Substitutions in a minibinder directed at bacterial ATPase P

The surface covered by the binder on bacterial ATPase P comprised a short strand together with neighbouring helices and loops, and it presented both nonpolar and charged side chains. The target sequence used may represent a single domain of the protein.

Target sequence: MLKFSIPFRENYDIEELVFDYNGTLATDGKMAEAVYRRLVALARELRVTVITADTYGTVKKELENTGIEVRIISRERGTLEKKEYVESLGRQKVIAFGNGANDALMLEAAAIGVVVMNPEGVSLEAMAKGDLMVASITDALDLIDRPGRLVAGLRR

Starting minibinder, 89 residues: MTPREQLEELLRRAPEDEPSLRAALRAMIEFADRGESDTVIAGEVSVRLTPNGVGVWLADSPDGGERASRSSSAAELLARFDELLDLRR

Folding the sequences together gives this model.
């Protein structure tokens, strides 16, 4: 559980981290080994979900036996399914991470939506609906280890 | 100086060996063009855009960027940015 307070906003008790895969955790279909190791370490302290269409089943295999949940969504309704999943977890307990237009609803629904910049790009829709932007997936993961950055970035 | 012009000047001063910071500043300029407010974290540097201006601080700053977000002029912003770049090193 990750606890912090943001002045003039809310108190947070975060239990769930939800990450998009392609364009967020991965670049050109590949997650860097350093990112993988940090994600696995986070899964020991918080519930970590990777949410993806996973058309070829490669993400599920990559993350088997890690303690990380892989949530499969459809290609046709993925944008809504991501939002619905975050809502099903109890949106006040969730930080969501994404980069694409199909992440925008999920980012808006979560307690905190983090827009992750990636060499593949970032959608303007995700930027508009998220609460905070980070320049890299490494910066996104650092937010969890250093929650003071979230407090500073979101206070008004 | 408009918030967009402030961000453009930060981009000109950002070191070329800091591609994440430079990319973050370019993204913030797009936000300024749309009249939106946001915060971007690039490594140890945070940049905040508001309707009234731009603030910069070290992401781990003990005061949560409170002093930096109160910058009242372009000259103060640029001086603060230069100081932060030196402190990061």
């Amino acid at each position: 559980m990750l606890k912090f307070s943001i002045p003039f906003r809310e108190n947070y008790d975060i239990e769930e981290l939800v990450f998009d895969y392609n364009g967020t955790l991965a670049t050109d279909g590949k997650m860097a080994e350093a990112v993988y190791r940090r994600l696995v370490a986070l899964a020991r302290e918080l519930r970590v979900t990777v949410i993806t269409a996973d058309t070829y089943g490669t993400v599920k295999k990559e993350l088997e036996n890690t303690g990380i949940e892989v949530r499969i969504i459809s290609r046709e309704r993925g944008t809504l399914e991501k939002k619905e999943y975050v809502e099903s977890l109890g949106r006040q307990k969730v930080i969501a991470f994404g980069n694409g237009a199909n992440d925008a609803l999920m980012l808006e629904a979560a307690a905190i939506g983090v827009v992750v910049m990636n060499p593949e790009g970032v959608s303007l829709e995700a930027m508009a609906k998220g609460d905070l932007m980070v320049a890299s997936i490494t910066d996104a993961l650092d937010l969890i280890d250093r929650p003071g950055r979230l407090v500073a970035g979101l206070r008004r | 100086m408009t918030p967009r012009e402030q961000l453009e000047e930060l981009l000109r001063r950002a070191p070329e060996d800091e591609p994440s910071l430079r990319a973050a500043l370019r993204a913030m300029i797009e936000f300024a063009d749309r009249g939106e407010s946001d915060t971007v974290i690039a490594g140890e540097v945070s940049v905040r855009l508001t309707p009234n201006g731009v603030g910069v601080w070290l992401a781990d700053s003990p005061d949560g960027g409170e002093r930096a977000s109160r910058s009242s002029s372009a000259a103060e912003l640029l001086a603060r940015f230069d100081e932060l770049l030196d402190l990061r090193r």

All structures and binding outcomes were computational estimates, and none was measured experimentally. At each step a script made one substitution in the binder, and the variant was compared with the current lead, the best design up to that point. The first lead was the starting design, which could not be placed on the target with confidence.

Step 1. The substitution p.Glu66Ile, in the binder's third helix, ranked worse than the starting design and was dropped. Neither design had a reliable position on the target, so the contacts could not explain why replacing an acid with a branched hydrophobic side chain was unfavourable.

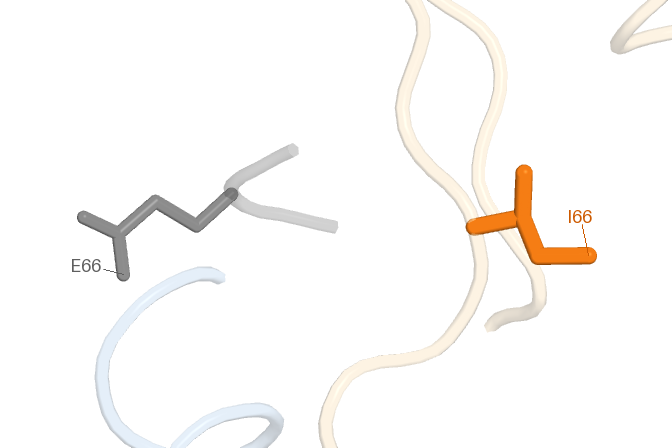
Close-up of p.Glu66Ile with the old binder laid onto the new pose, the old side chain in gray and the new in orange; target residues, blue in close-ups, were too distant to be drawn. Throughout, dashed lines are the polar contacts of just the one model drawn; only those that persist from model to model count as bonds in the text.

Step 2. In the third strand, p.Leu58Pro far outperformed the starting design in silico and became the current lead. The complex now had a defined arrangement, although Pro58 itself made no consistent contact with the target. Proline restricts the backbone and lacks an amide hydrogen, so it may have acted indirectly, by shaping the end of the strand and the following loop.

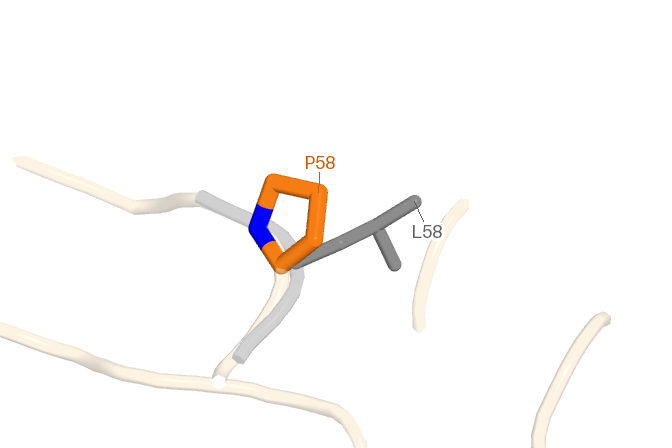
Close-up of p.Leu58Pro, with no target residue near enough to be drawn.

Step 3. With p.Asp38Gly, in the first strand, predicted affinity rose sharply, and the substitution was carried forward alongside Pro58. Asp38 had grazed target Met127 and Met133, whereas Gly38 only brushed Met133. Elsewhere, binder Ala27 came to rest against target Met117, binder Arg34 packed against target Leu124, and binder Asp60 formed a salt bridge with target Arg146. Binder Ser20 lost its hydrogen bond to the backbone of target Ala135. Removing a charge beside nonpolar methionines plausibly let the binder settle more closely, though the flexibility of glycine may also have helped.

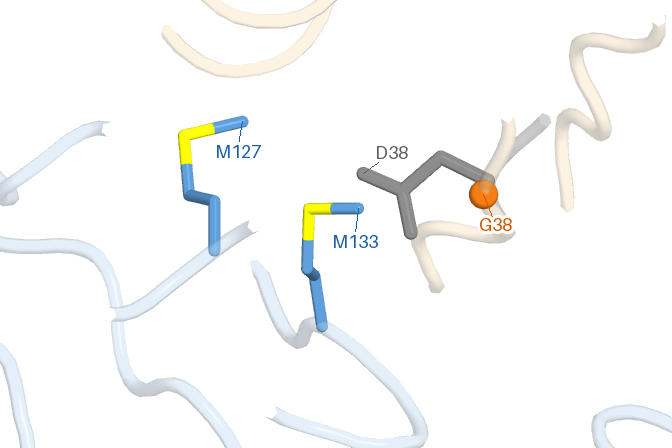
The p.Asp38Gly site with target Met127 and Met133.

Step 4. The third-helix substitution p.Gly65Pro was predicted to stabilize the complex and joined Pro58 and Gly38 in the current lead. Gly65 had made only glancing contact with target Ala152, while the proline ring packed against both Ala152 and Arg155. The added nonpolar surface and stiffer backbone apparently outweighed the loss of a salt bridge between binder Glu66 and target Arg155.

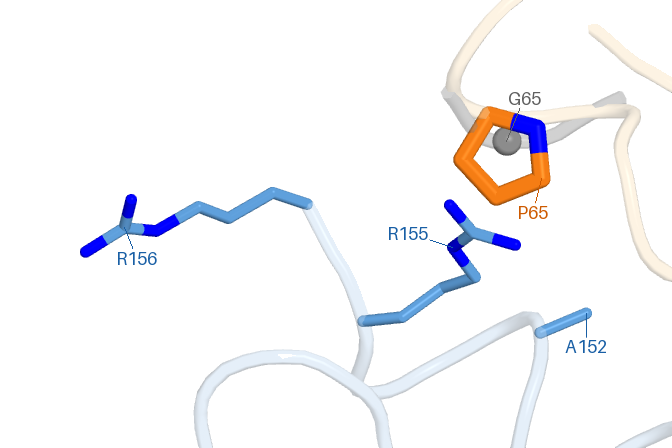
The p.Gly65Pro site with target Ala152, Arg155 and Arg156.

Step 5. In the first strand, p.Val40Trp ranked far worse than the current lead and was discarded. Val40 had lain against target Met133 and Val134, but with tryptophan the binder could no longer be positioned reliably. The indole ring was probably too large for the space beside the target strand.

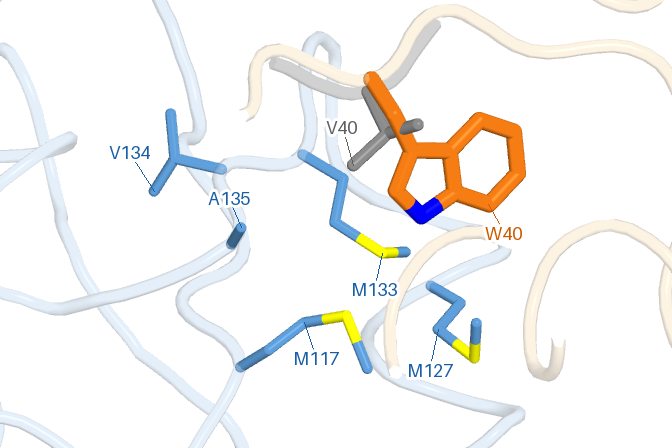
View of p.Val40Trp with target Met117, Met127, Met133, Val134 and Ala135.

Step 6. Predicted affinity fell with the loop substitution p.Glu44Asp, which was not kept. Glu44 had formed salt bridges with target Arg146 and Arg149, and the shorter aspartate reached only Arg149. Binder Ile41 also stopped packing against target Arg149, suggesting that a carboxylate held closer to the backbone disturbed the arrangement around that arginine.

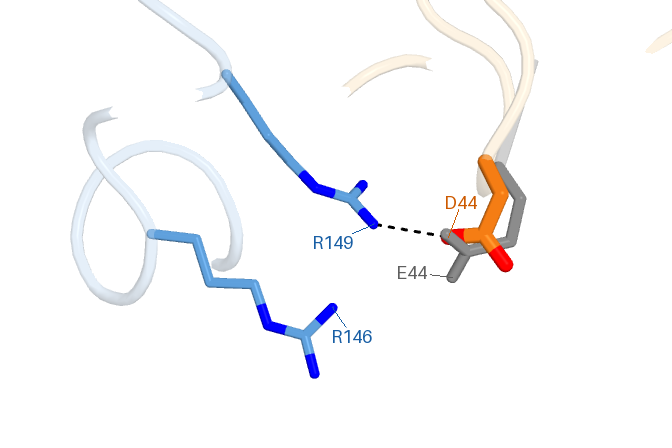
View of p.Glu44Asp with target Arg146 and Arg149.

Step 7. The first-strand substitution p.Ile41Tyr was far inferior by the score, leaving the current lead unchanged. Like isoleucine, tyrosine packed against target Leu132 and Arg149 and made main-chain hydrogen bonds with Met133 and Ala135. It added packing against target Gly153 and hydrogen bonds to the backbone of Arg149 and Gly153. However, binder Met28, Phe31 and Thr39 lost their packing against target Met133, Ala128 and Leu132, respectively. The larger ring seems to have gained local contacts at the expense of the wider fit.

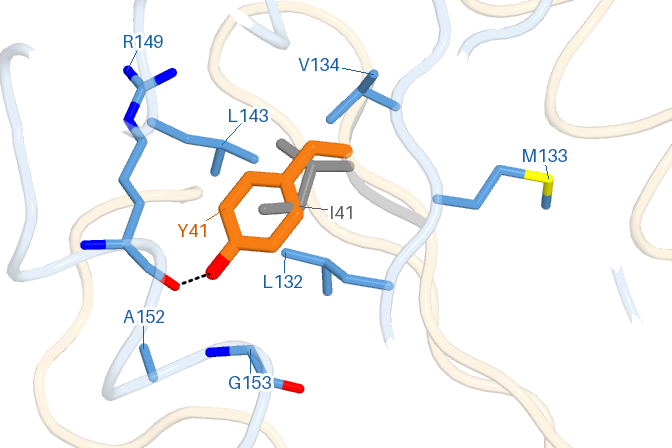
View of p.Ile41Tyr with nearby target residues, including Leu132, Met133, Arg149 and Gly153.

Step 8. In the first strand, p.Val40Ala ranked about level with the current lead and was not adopted. Alanine still packed against target Met133 but no longer against Val134, while binder Ala27 gained contact with target Met133. Taken with the tryptophan result, this suggested that the position tolerated a smaller side chain much more readily than a bulky one.

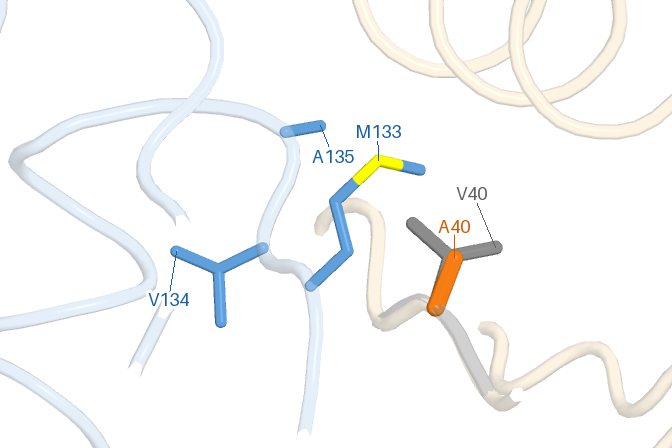
The p.Val40Ala site with target Met133, Val134 and Ala135.

Step 9. The second-strand substitution p.Arg48Tyr was predicted to destabilize the complex greatly and was rejected. Arg48 had hydrogen-bonded to the backbone of target Gly153 and Arg155, whereas tyrosine bonded to that of Ala152. Binder Ser20 gained packing against target Ala135, but binder Ile41 lost its packing against target Arg149. A rigid phenol probably could not replace the long, flexible arginine as a donor to backbone carbonyls.

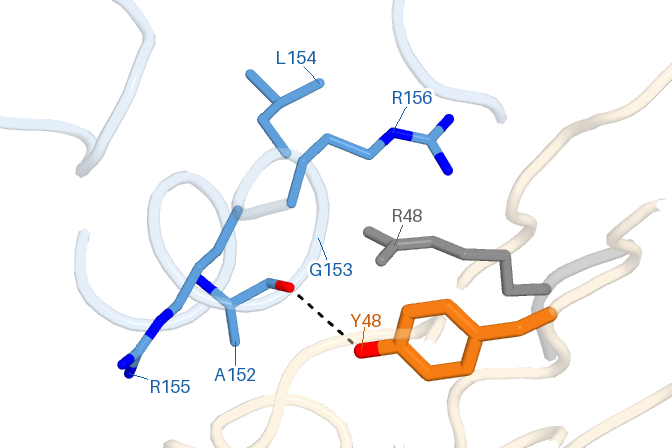
View of p.Arg48Tyr with the target segment from Ala152 to Arg156.

Step 10. With p.Glu30Ala, in the second helix, predicted affinity was essentially unchanged, and the current lead was retained. Both side chains merely skimmed target Leu124, consistent with a peripheral position where the charge contributed little.

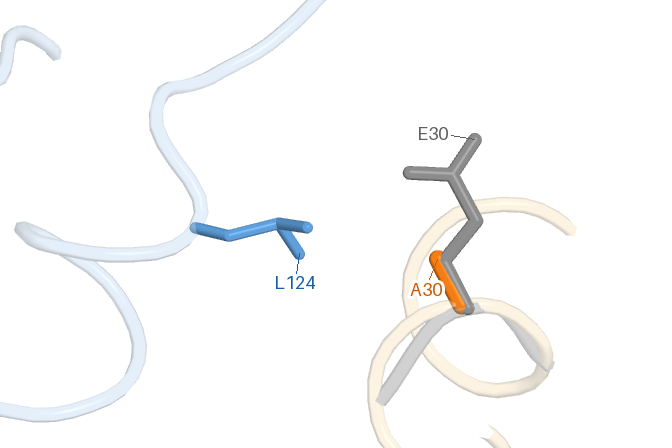
The p.Glu30Ala site with target Leu124.

Step 11. In the same helix, p.Phe31His underperformed in silico and was set aside. Phe31 had packed against target Met127 and Ala128. Histidine kept only the Met127 contact, and binder Ala27 lost its own packing against that methionine. The smaller, more polar ring was presumably a poorer match for this nonpolar patch.

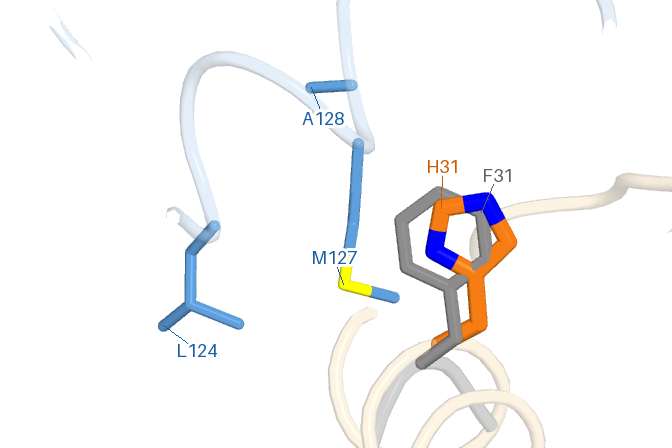
View of p.Phe31His with target Leu124, Met127 and Ala128.

Step 12. The third-strand substitution p.Trp57Met ranked worse and was not carried forward. Trp57 had lightly touched target Ala152 and Gly153, while methionine made no lasting contact. Packing against target Met117 passed from binder Ala27 to Ala24, and binder Pro65 exchanged target Ala152 for Arg156. These shifts suggested that the tryptophan helped position other parts of the binder despite its marginal direct contact.

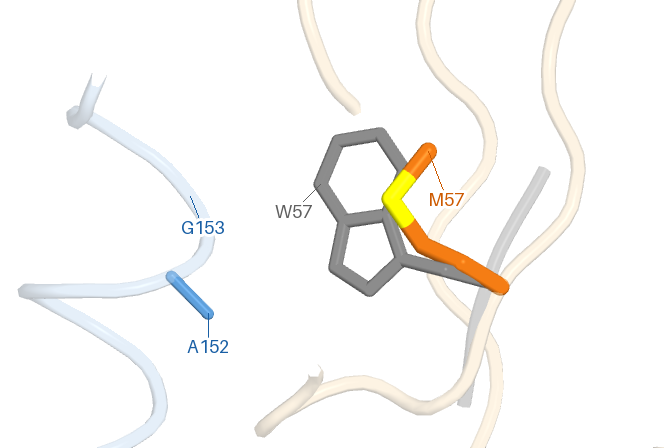
The p.Trp57Met site with target Ala152 and Gly153.

Step 13. The loop substitution p.Glu44Ser was comparable by the score, so the current lead stood. Serine gave up the salt bridges with target Arg146 and Arg149 and only grazed the latter, while binder Glu66 regained its salt bridge with target Arg155, perhaps in compensation. The acid at position 44 was thus dispensable. Unlike aspartate, serine preserved the packing of binder Ile41 against target Arg149, which may explain their different outcomes.

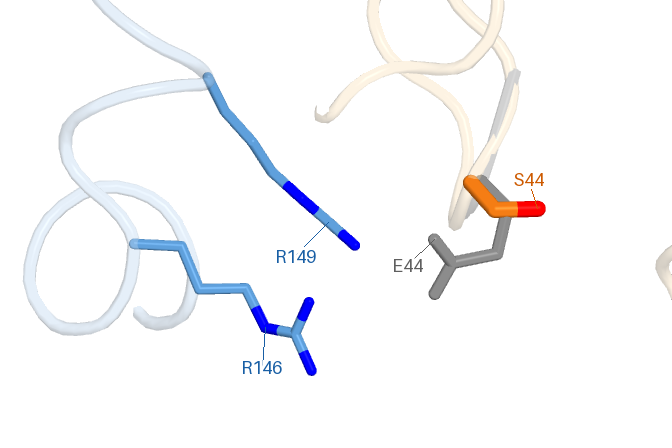
View of p.Glu44Ser with target Arg146 and Arg149.

Step 14. Predicted affinity fell with p.Glu36Ile, in the loop before the first strand, and the variant was dropped. Glu36 had only brushed target Ala128, and isoleucine had no persistent target contact. Binder Ala27, Met28 and Phe31 lost their packing against target Met127, Met133 and Ala128, respectively. A branched hydrophobic residue may have altered the loop and thereby displaced the second helix.

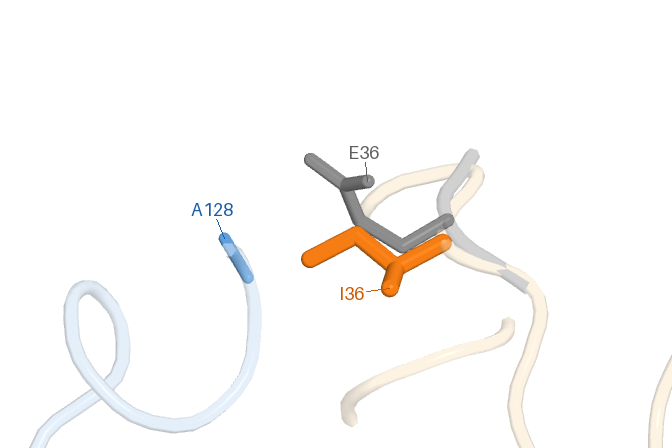
The p.Glu36Ile site with target Ala128.

Step 15. In the loop after the third strand, p.Ala59Leu underperformed by a wide margin in silico and was discarded. Both residues packed against target Arg149, but with leucine binder Ile41 no longer did. Binder Ala27 and Arg34 also lost their packing against target Met117 and Leu124, while binder Ser20 recovered its hydrogen bond to the backbone of target Ala135. This partial reversal of step 3 suggested that the extra bulk had tilted the binder.

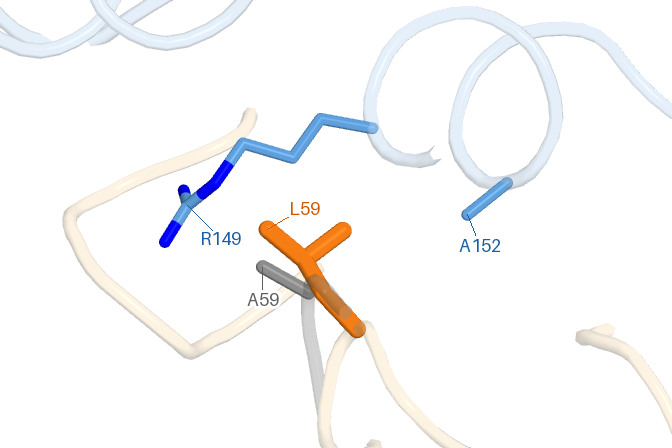
View of p.Ala59Leu with target Arg149 and Ala152.

Step 16. In the second strand, p.Arg48Glu was inferior by the score and was not kept. The hydrogen bonds from arginine to the backbone of target Gly153 and Arg155 disappeared, and glutamate found no stable partner on the target. Binder Pro65 also lost its packing against target Ala152 and Arg155. A carboxylate cannot donate hydrogen bonds to carbonyls, so this result, like that for tyrosine, pointed to a need for the reach and donor groups of arginine.

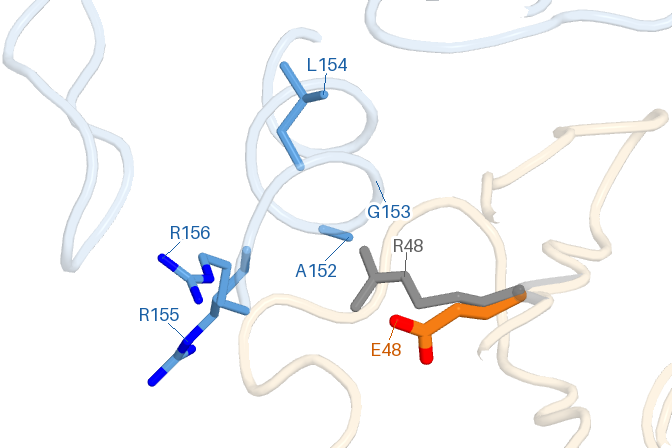
View of p.Arg48Glu with the target segment from Ala152 to Arg156.

Step 17. The loop substitution p.Asp60His ranked far worse and was rejected. Asp60 had formed salt bridges with target Arg146 and Arg149 and packed against Arg149, whereas histidine only skimmed Gly148 and Arg149. Binder Ile41 again lost its packing against target Arg149, and new packing between binder Glu66 and target Arg156 did not make up the difference. A compact negative charge here probably held the target arginines in place.

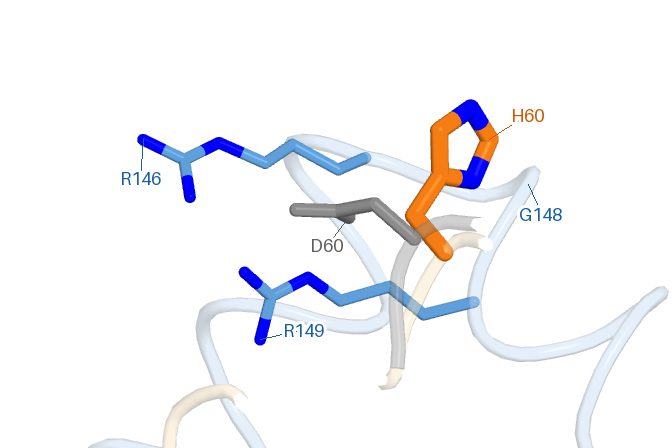
The p.Asp60His site with target Arg146, Gly148 and Arg149.

The best design overall was the lead established at step 4, carrying p.Asp38Gly, p.Leu58Pro and p.Gly65Pro. It ranked far better than the starting design, and its interface was predicted with confidence.

Final sequence: MTPREQLEELLRRAPEDEPSLRAALRAMIEFADRGESGTVIAGEVSVRLTPNGVGVWPADSPDGPERASRSSSAAELLARFDELLDLRR

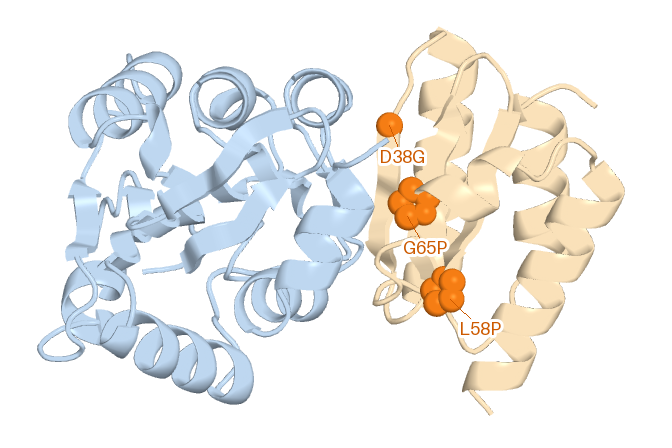
The whole final complex, with the target in pale blue, the binder in pale orange and the side chains that differ from the start as orange spheres.

The predictions favoured a binder that paired a strand with the target's own. Binder Thr39 and Ile41 made main-chain hydrogen bonds with target Met133, and Ile41 also with Ala135. Side chains of modest size suited this strand: glycine at 38, valine or alanine at 40 and isoleucine at 41. Beside it, binder Ala27, Met28, Phe31 and Arg34 covered the nonpolar patch formed by target Met117, Leu124, Met127, Ala128 and Met133, with a nonpolar ring preferred at 31.

On the charged side, the predictions favoured enclosing target Arg149 with binder Ile41, a small residue at 59 and an acid at 60. The backbone of binder Gly43 hydrogen-bonded to target Asp139 and Arg149, and binder position 44 accepted glutamate or serine. Near the target's C terminus, the preferred binder residues were arginine at 48 for hydrogen bonding and proline at 65 for packing, accompanied by a hydrogen bond from the backbone of binder Pro62 to target Arg155. Binder Pro58, Trp57 and Glu36 were favoured despite little or no direct contact. The predictions argued against bulky residues at binder positions 40, 41 and 59, aspartate at 38 or 44, and the tested replacements of Phe31, Arg48 and Asp60.